Mutating a minibinder against a Planctomycetota protein

The target is an aminoacyl-transfer RNA synthetases class-II family profile domain-containing protein from Planctomycetota.

Target sequence: MNPPPRGPPVSSDSSPPAPTPALGSPGGLRDLLTRRSRVRATLRELFDSRGFVEVDTPVLSAEVLPEAHIDPIPVAVDGPTHPVHWLQASPEALMKRLLSAGSGAIYQFARSFRAGERGPRHDVEFVLLEWYAPGATLDTTARLLESLCAITLGTSGIERIDCSQAFTDHAGVDLLTAGINDWRAAGQRLGVAAAHGHADSIDSWFELVLSEVVSPRLGRGRPTMLEAWPASQAAFARLDPADARCARRFELFVEGVELANGWEEETGRRPLAERIAVANAVRAADGRPVLPVPQKLLAAHGPSMPQGVGAALGFDRLVMLATGADTIDAARPFGSDSDRP

Starting binder sequence: GDDDDDRERVRELVRELLKLLRARRRFDEEGDDEDEDEYVERLLKALEELWQEYRGSDASVDLIINFLETMKHIYPDYEDDFDRLIDYIRARR

Every structure and every effect on binding described here comes from computation rather than experiment.

Do p.Leu63Tyr and p.His73Leu, both in the binder's third helix, damage predicted binding? In the starting design, our reference, Leu63 rests on target Ala284, while His73 hydrogen-bonds to target Arg269 and Gln295 and touches Leu298. They do; predicted binding suffers badly. Tyr63 shifts to target Asn280 and Pro292, and Leu73 reaches Ala299 but loses Gln295. Other binder contacts slip too, suggesting that the fit is disturbed more widely.

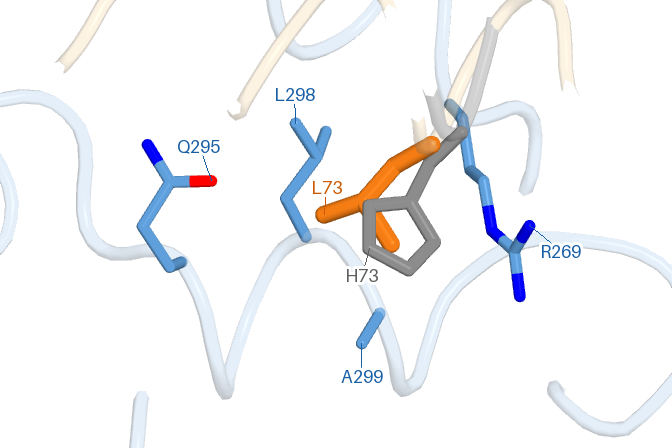
The p.His73Leu site near target Arg269, Gln295, Leu298 and Ala299, with the old binder laid onto the new pose (old side chain gray, new one orange, target residues blue). In every panel, a dashed line is a polar contact in that particular model; some don't hold up in repeat predictions, and the text doesn't count them.

Is a variant with p.Leu18Tyr and p.Ile74Tyr predicted to bind more tightly or more loosely? Leu18, in the first helix, touches target Val278 and Ala281; Ile74, in the third, lies against Arg270, Ala273 and Glu274. Much more loosely, the prediction says. Tyr18 keeps its partners, and Tyr74 hydrogen-bonds to Glu274 but leaves Ala273. Binder Val14 loses target Ala285, so the added bulk may be nudging the helices apart.

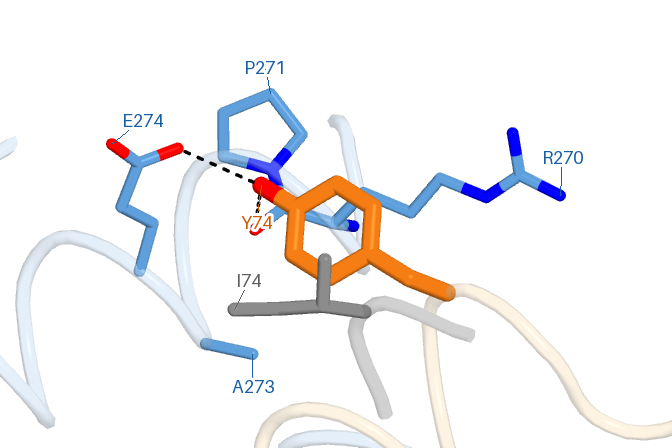
The p.Ile74Tyr site with target Arg270, Pro271, Ala273 and Glu274.

What do p.Leu21Phe and p.Thr70Met do to computed affinity? Leu21, in the first helix, grazes target Glu274, Ala277 and Val278, and Thr70, in the third, sits on Ala273 and Ala277. Predicted affinity falls sharply. Phe21 meets Ala273 and Glu274, while Met70 stretches to Ile276 and Val293. Binder Val14 and Ile74 both shed contacts, as though the larger side chains prop the interface open.

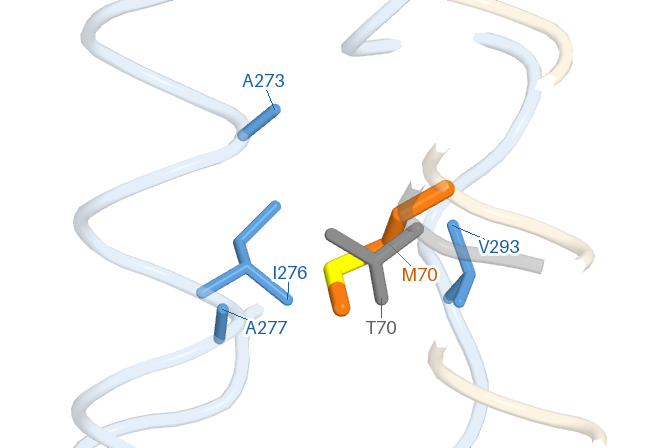
The p.Thr70Met site with target Ala273, Ile276, Ala277 and Val293.

Is modelled binding harmed by p.Arg7Glu and p.Asn66His? Arg7, early in the first helix, only brushes target Asp286. Asn66, in the third, touches Val290 and hydrogen-bonds to Asn280 and the Leu291 backbone. It is, with a large predicted loss. Glu7 has no lasting contact, and His66 lies on Val290 and Pro292 without the hydrogen bonds. The ring may fit poorly, or the new negative charge may sit too near Asp286.

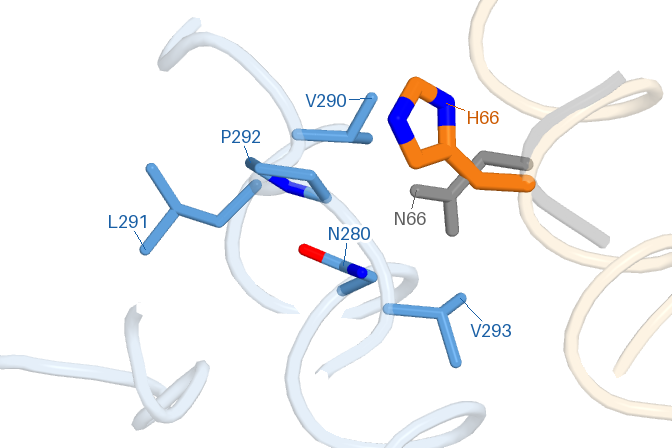
The p.Asn66His site with target Asn280, Val290, Leu291, Pro292 and Val293.

Are p.Val10Met and p.Arg11Met expected to tighten or loosen binding? In the first helix, Val10 touches target Ala284, and Arg11 lies on Ala285 and hydrogen-bonds to its backbone. Neither; modelled binding is about the same, and the reference stays. Each methionine keeps its alanine partner, so nonpolar contact seems sufficient here without the arginine's hydrogen bond.

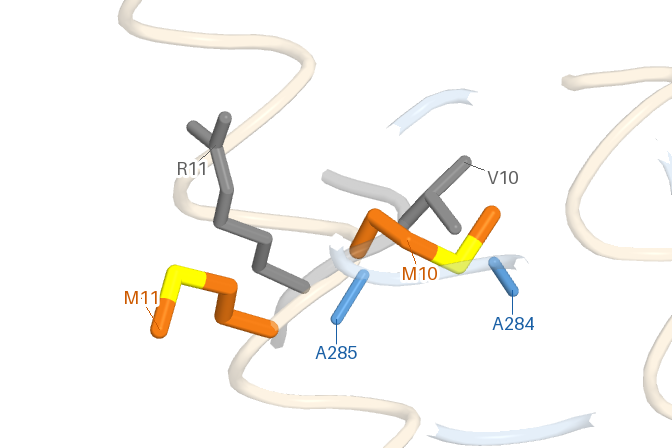
The p.Val10Met and p.Arg11Met sites with target Ala284 and Ala285.

How does computed affinity respond to p.Arg24Ile and p.Asp28Val? Both residues lie farther along the first helix, and neither has a steady target contact. Predicted affinity increases, and this variant becomes the reference. Val28 settles against target Arg270 and Ile24 brushes Glu274; binder Leu21 gains Ala277, while Leu18 loses Ala281. Nonpolar side chains probably extend the interface along the carbon stems of these charged target residues, though either mutation could be responsible.

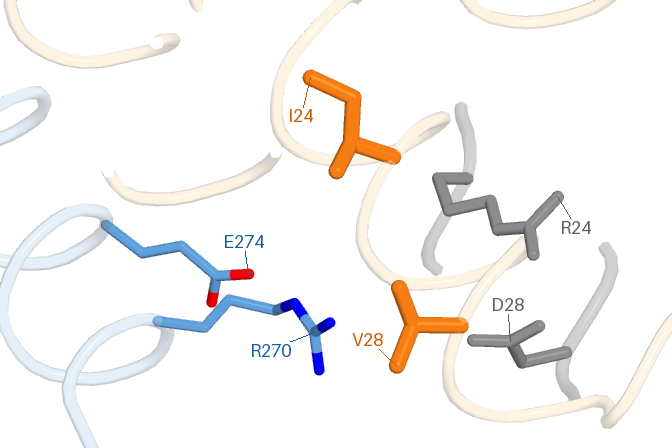
The p.Asp28Val and p.Arg24Ile sites near target Arg270 and Glu274, with the old binder laid onto the new pose.

Do p.Asn66Glu and p.Ile74Trp hurt modelled binding? Binder Asn66 bridges target Asn280 and the Leu291 backbone, and Ile74 covers Arg270, Ala273 and Glu274. They do; the prediction is far worse. No reliable bound arrangement emerges, so contacts cannot explain the loss. A charge in place of the amide, or a double ring against the target helix, could be hard to accommodate.

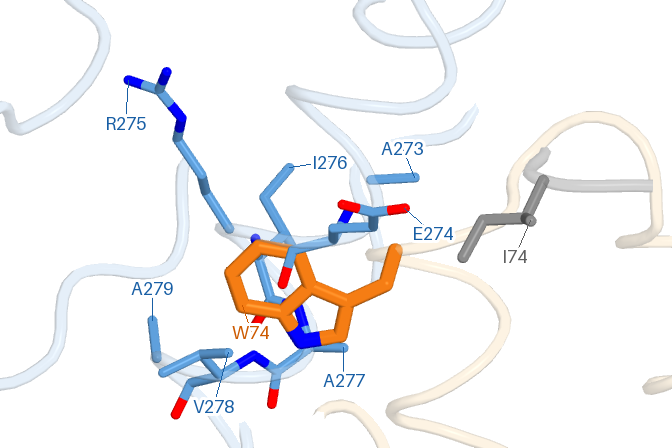
The p.Ile74Trp site beside target Ala273 through Ala279, with the variant laid onto the earlier design's pose.

Is the predicted hold tighter or looser with p.Val14Gln and p.Ile74Val? Val14, in the first helix, sits on target Ala281 and Ala285, and Ile74 spans Arg270, Ala273 and Glu274. Looser, according to the model. Gln14 keeps both alanines, while Val74 retains only Arg270. A polar amide over methyl groups is one plausible cost, and the reduced coverage at 74 is another.

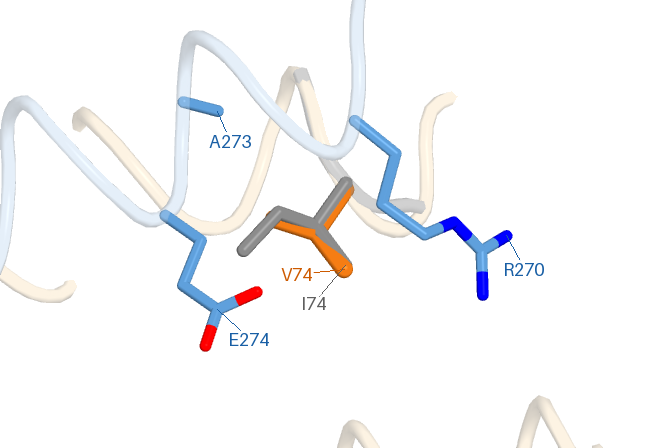
The p.Ile74Val site with target Arg270, Ala273 and Glu274.

What is the effect of combining p.Val10Met with p.Ile74Tyr? Binder Val10 touches target Ala284, and Ile74 still has Arg270, Ala273 and Glu274. There is no discernible effect on predicted affinity, and neither mutation is kept. Met10 stays on Ala284, and Tyr74 holds only Arg270. That tolerance casts suspicion on Tyr18 and Gln14 in the earlier pairings with position 74, though none of these comparisons isolates them.

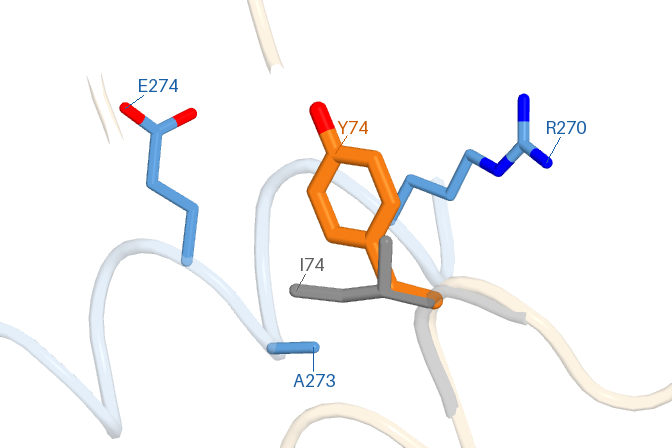
The p.Ile74Tyr site with target Arg270, Ala273 and Glu274.

Does computed binding suffer from p.Arg11Met and p.Leu63Phe? Binder Arg11 engages target Ala285, and Leu63 now touches both Ala284 and Val290. It does, heavily, in the prediction. Met11 stays on Ala285 and Phe63 adds Ala281, but binder Asn66 no longer rests against target Asn280. Since Met11 was tolerated earlier, the likelier cause is the ring at 63 unsettling its neighbor.

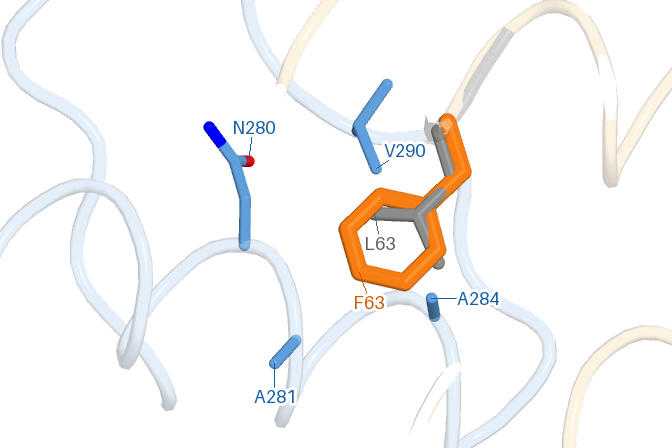
The p.Leu63Phe site with target Asn280, Ala281, Ala284 and Val290.

Is a variant pairing p.Val14Leu with p.Ile24Leu expected to bind more tightly or more loosely? Binder Val14 lies on target Ala281 and Ala285, while Ile24 just skims Glu274. Far more loosely, by the computation. The model cannot place this variant with confidence, leaving no contacts to interpret. Position 14 is the closer to the target, so leucine's extra length there is a reasonable guess at the cause.

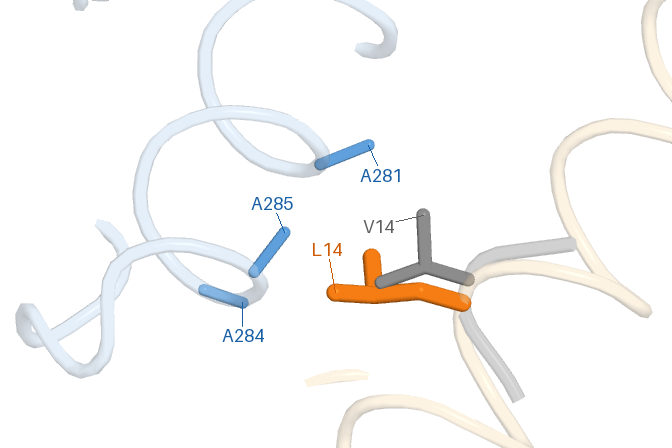
The p.Val14Leu site with target Ala281, Ala284 and Ala285.

How do p.Asn66Ala and p.Glu69Tyr affect modelled affinity? Binder Asn66 hydrogen-bonds to target Asn280 and Leu291; Glu69, a turn farther along, touches Val293 and hydrogen-bonds to Gln295. Predicted affinity is essentially unchanged, and the reference stands. Those hydrogen bonds vanish, but Tyr69 keeps Val293, and binder Asp62, Leu63 and Thr70 gain contacts nearby. Closer packing may compensate, which suggests that position 66 accepts shrinking more readily than growth.

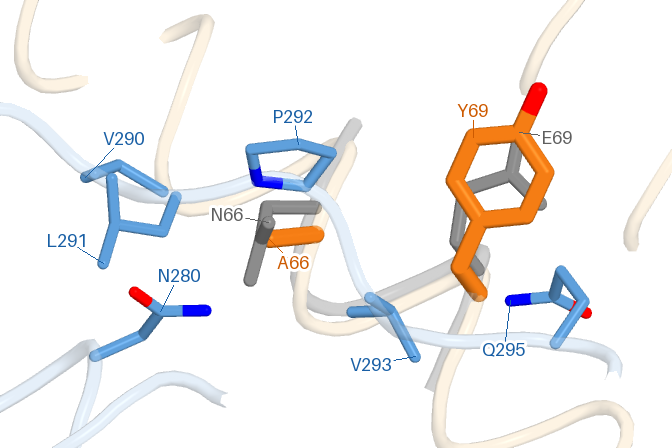
The p.Asn66Ala and p.Glu69Tyr sites with target Asn280, Val290 through Val293, and Gln295.

Are p.Arg7Ser and p.Val10Ala expected to weaken binding? Binder Arg7 has no stable partner in the reference, and Val10 rests on target Ala284. They are; predicted binding declines. Ser7 is also unengaged, and Ala10 hardly reaches Ala284, although binder Val14 picks up that contact. As methionine was tolerated at 10, alanine may simply be too short.

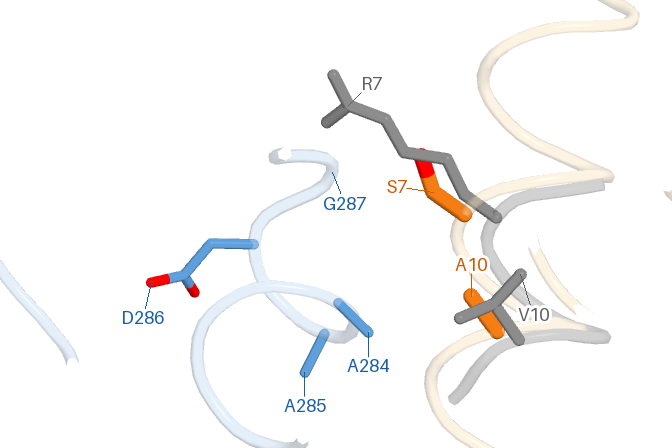
The p.Val10Ala and p.Arg7Ser sites with target Ala284, Ala285, Asp286 and Gly287.

Do p.Arg11Trp and p.Leu63Met make for tighter or looser predicted binding? Binder Arg11 lies on and hydrogen-bonds to target Ala285, and Leu63 touches Ala284 and Val290. Much looser binding is expected. Trp11 scarcely meets Ala285, Met63 loses Val290, and binder Asn66 again stops leaning on target Asn280. Leucine's branched shape may matter, though the poorly seated tryptophan could share the blame.

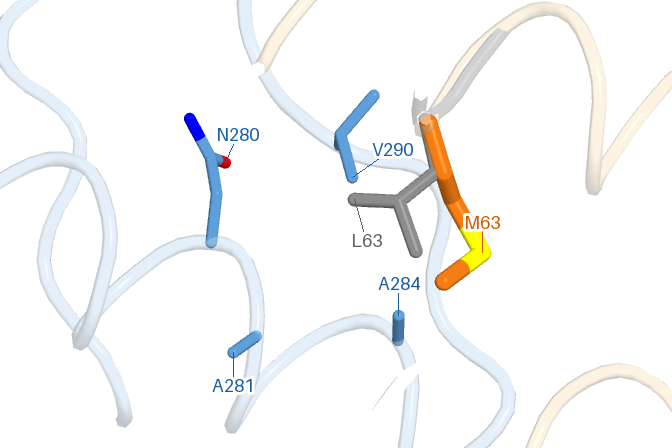
The p.Leu63Met site with target Asn280, Ala281, Ala284 and Val290.

What happens to computed affinity with p.Arg7His and p.His73Arg? Binder Arg7 makes no steady contact, while His73 engages target Arg269, Gln295 and Leu298. Predicted affinity decreases. His7 gains a hydrogen bond to the Ala285 backbone, and Arg73 keeps Gln295 and Leu298 but loses Arg269. Repulsion between the two arginines is a plausible explanation.

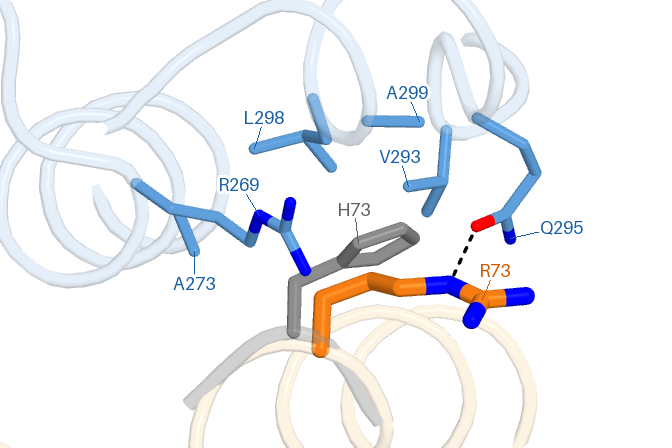
The p.His73Arg site with target Arg269, Ala273, Val293, Gln295, Leu298 and Ala299.

Are p.Val14Tyr and p.Val28Tyr damaging? Binder Val14 covers target Ala281 and Ala285, and Val28 touches Arg270. They are; modelled binding weakens. Both tyrosines keep those partners, and Tyr14 adds Val282, so the contacts do not explain the decline. It does fit a preference for a compact residue at 14.

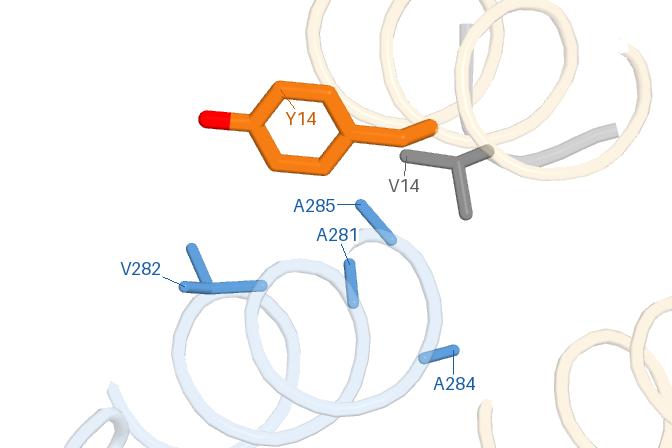
The p.Val14Tyr site with target Ala281, Val282, Ala284 and Ala285.

Is a variant with p.Leu43Val and p.His73Trp predicted to bind more tightly or more loosely? Leu43, in the binder's second helix, has no steady target contact; His73 touches target Arg269, Gln295 and Leu298, hydrogen-bonding to the first two. More tightly, the model predicts, and both mutations are kept. Trp73 holds all these partners and adds Ala299, hydrogen-bonding only to Gln295, while binder Glu69 loses its contacts. Val43 stays out of the interface, so the broad indole ring is the likelier cause, although it was not tried alone.

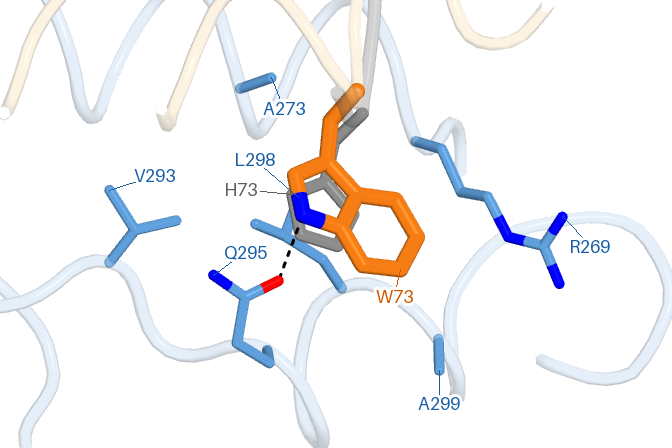
The p.His73Trp site with target Arg269, Ala273, Val293, Gln295, Leu298 and Ala299.

The best design overall carries p.Arg24Ile, p.Asp28Val, p.Leu43Val and p.His73Trp. It is predicted to bind better than the starting design, with a confidently modelled interface.

Final binder sequence: GDDDDDRERVRELVRELLKLLRAIRRFVEEGDDEDEDEYVERVLKALEELWQEYRGSDASVDLIINFLETMKWIYPDYEDDFDRLIDYIRARR

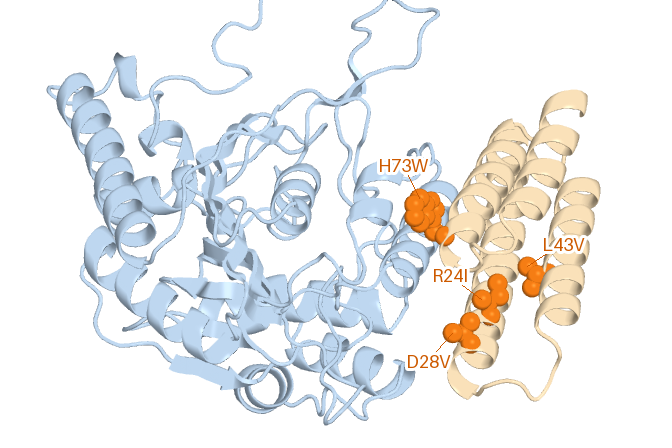
The whole final complex, with the target pale blue, the binder pale orange and the side chains that differ from the start as orange spheres.

So what does this target want? The predictions favor a close, modestly sized lining of side chains against its alanine-rich helix: binder Val10, Val14 and Leu18 on the first helix, and Leu63 and Thr70 on the third. Every variant that changed 14, 18, 63 or 70 fared worse, though always with a second mutation present, so larger replacements there look best avoided. Position 10 tolerates methionine but seems to need more than alanine, and position 11 accepts arginine or methionine. Beside target Asn280 and the Val290 loop, binder position 66 appears to want something small, either asparagine or, alongside Tyr69, alanine, rather than histidine or glutamate.

The predicted gains lie at the other end of the site. Nonpolar Ile24 and Val28 suit target Glu274 and Arg270, with binder Arg25 forming a salt bridge to Glu274 and isoleucine or tyrosine at 74 resting on Arg270. At binder position 73, the predictions favor an aromatic ring that can span target Arg269, Leu298 and Ala299 while hydrogen-bonding to Gln295, with tryptophan preferred and leucine and arginine the choices to avoid.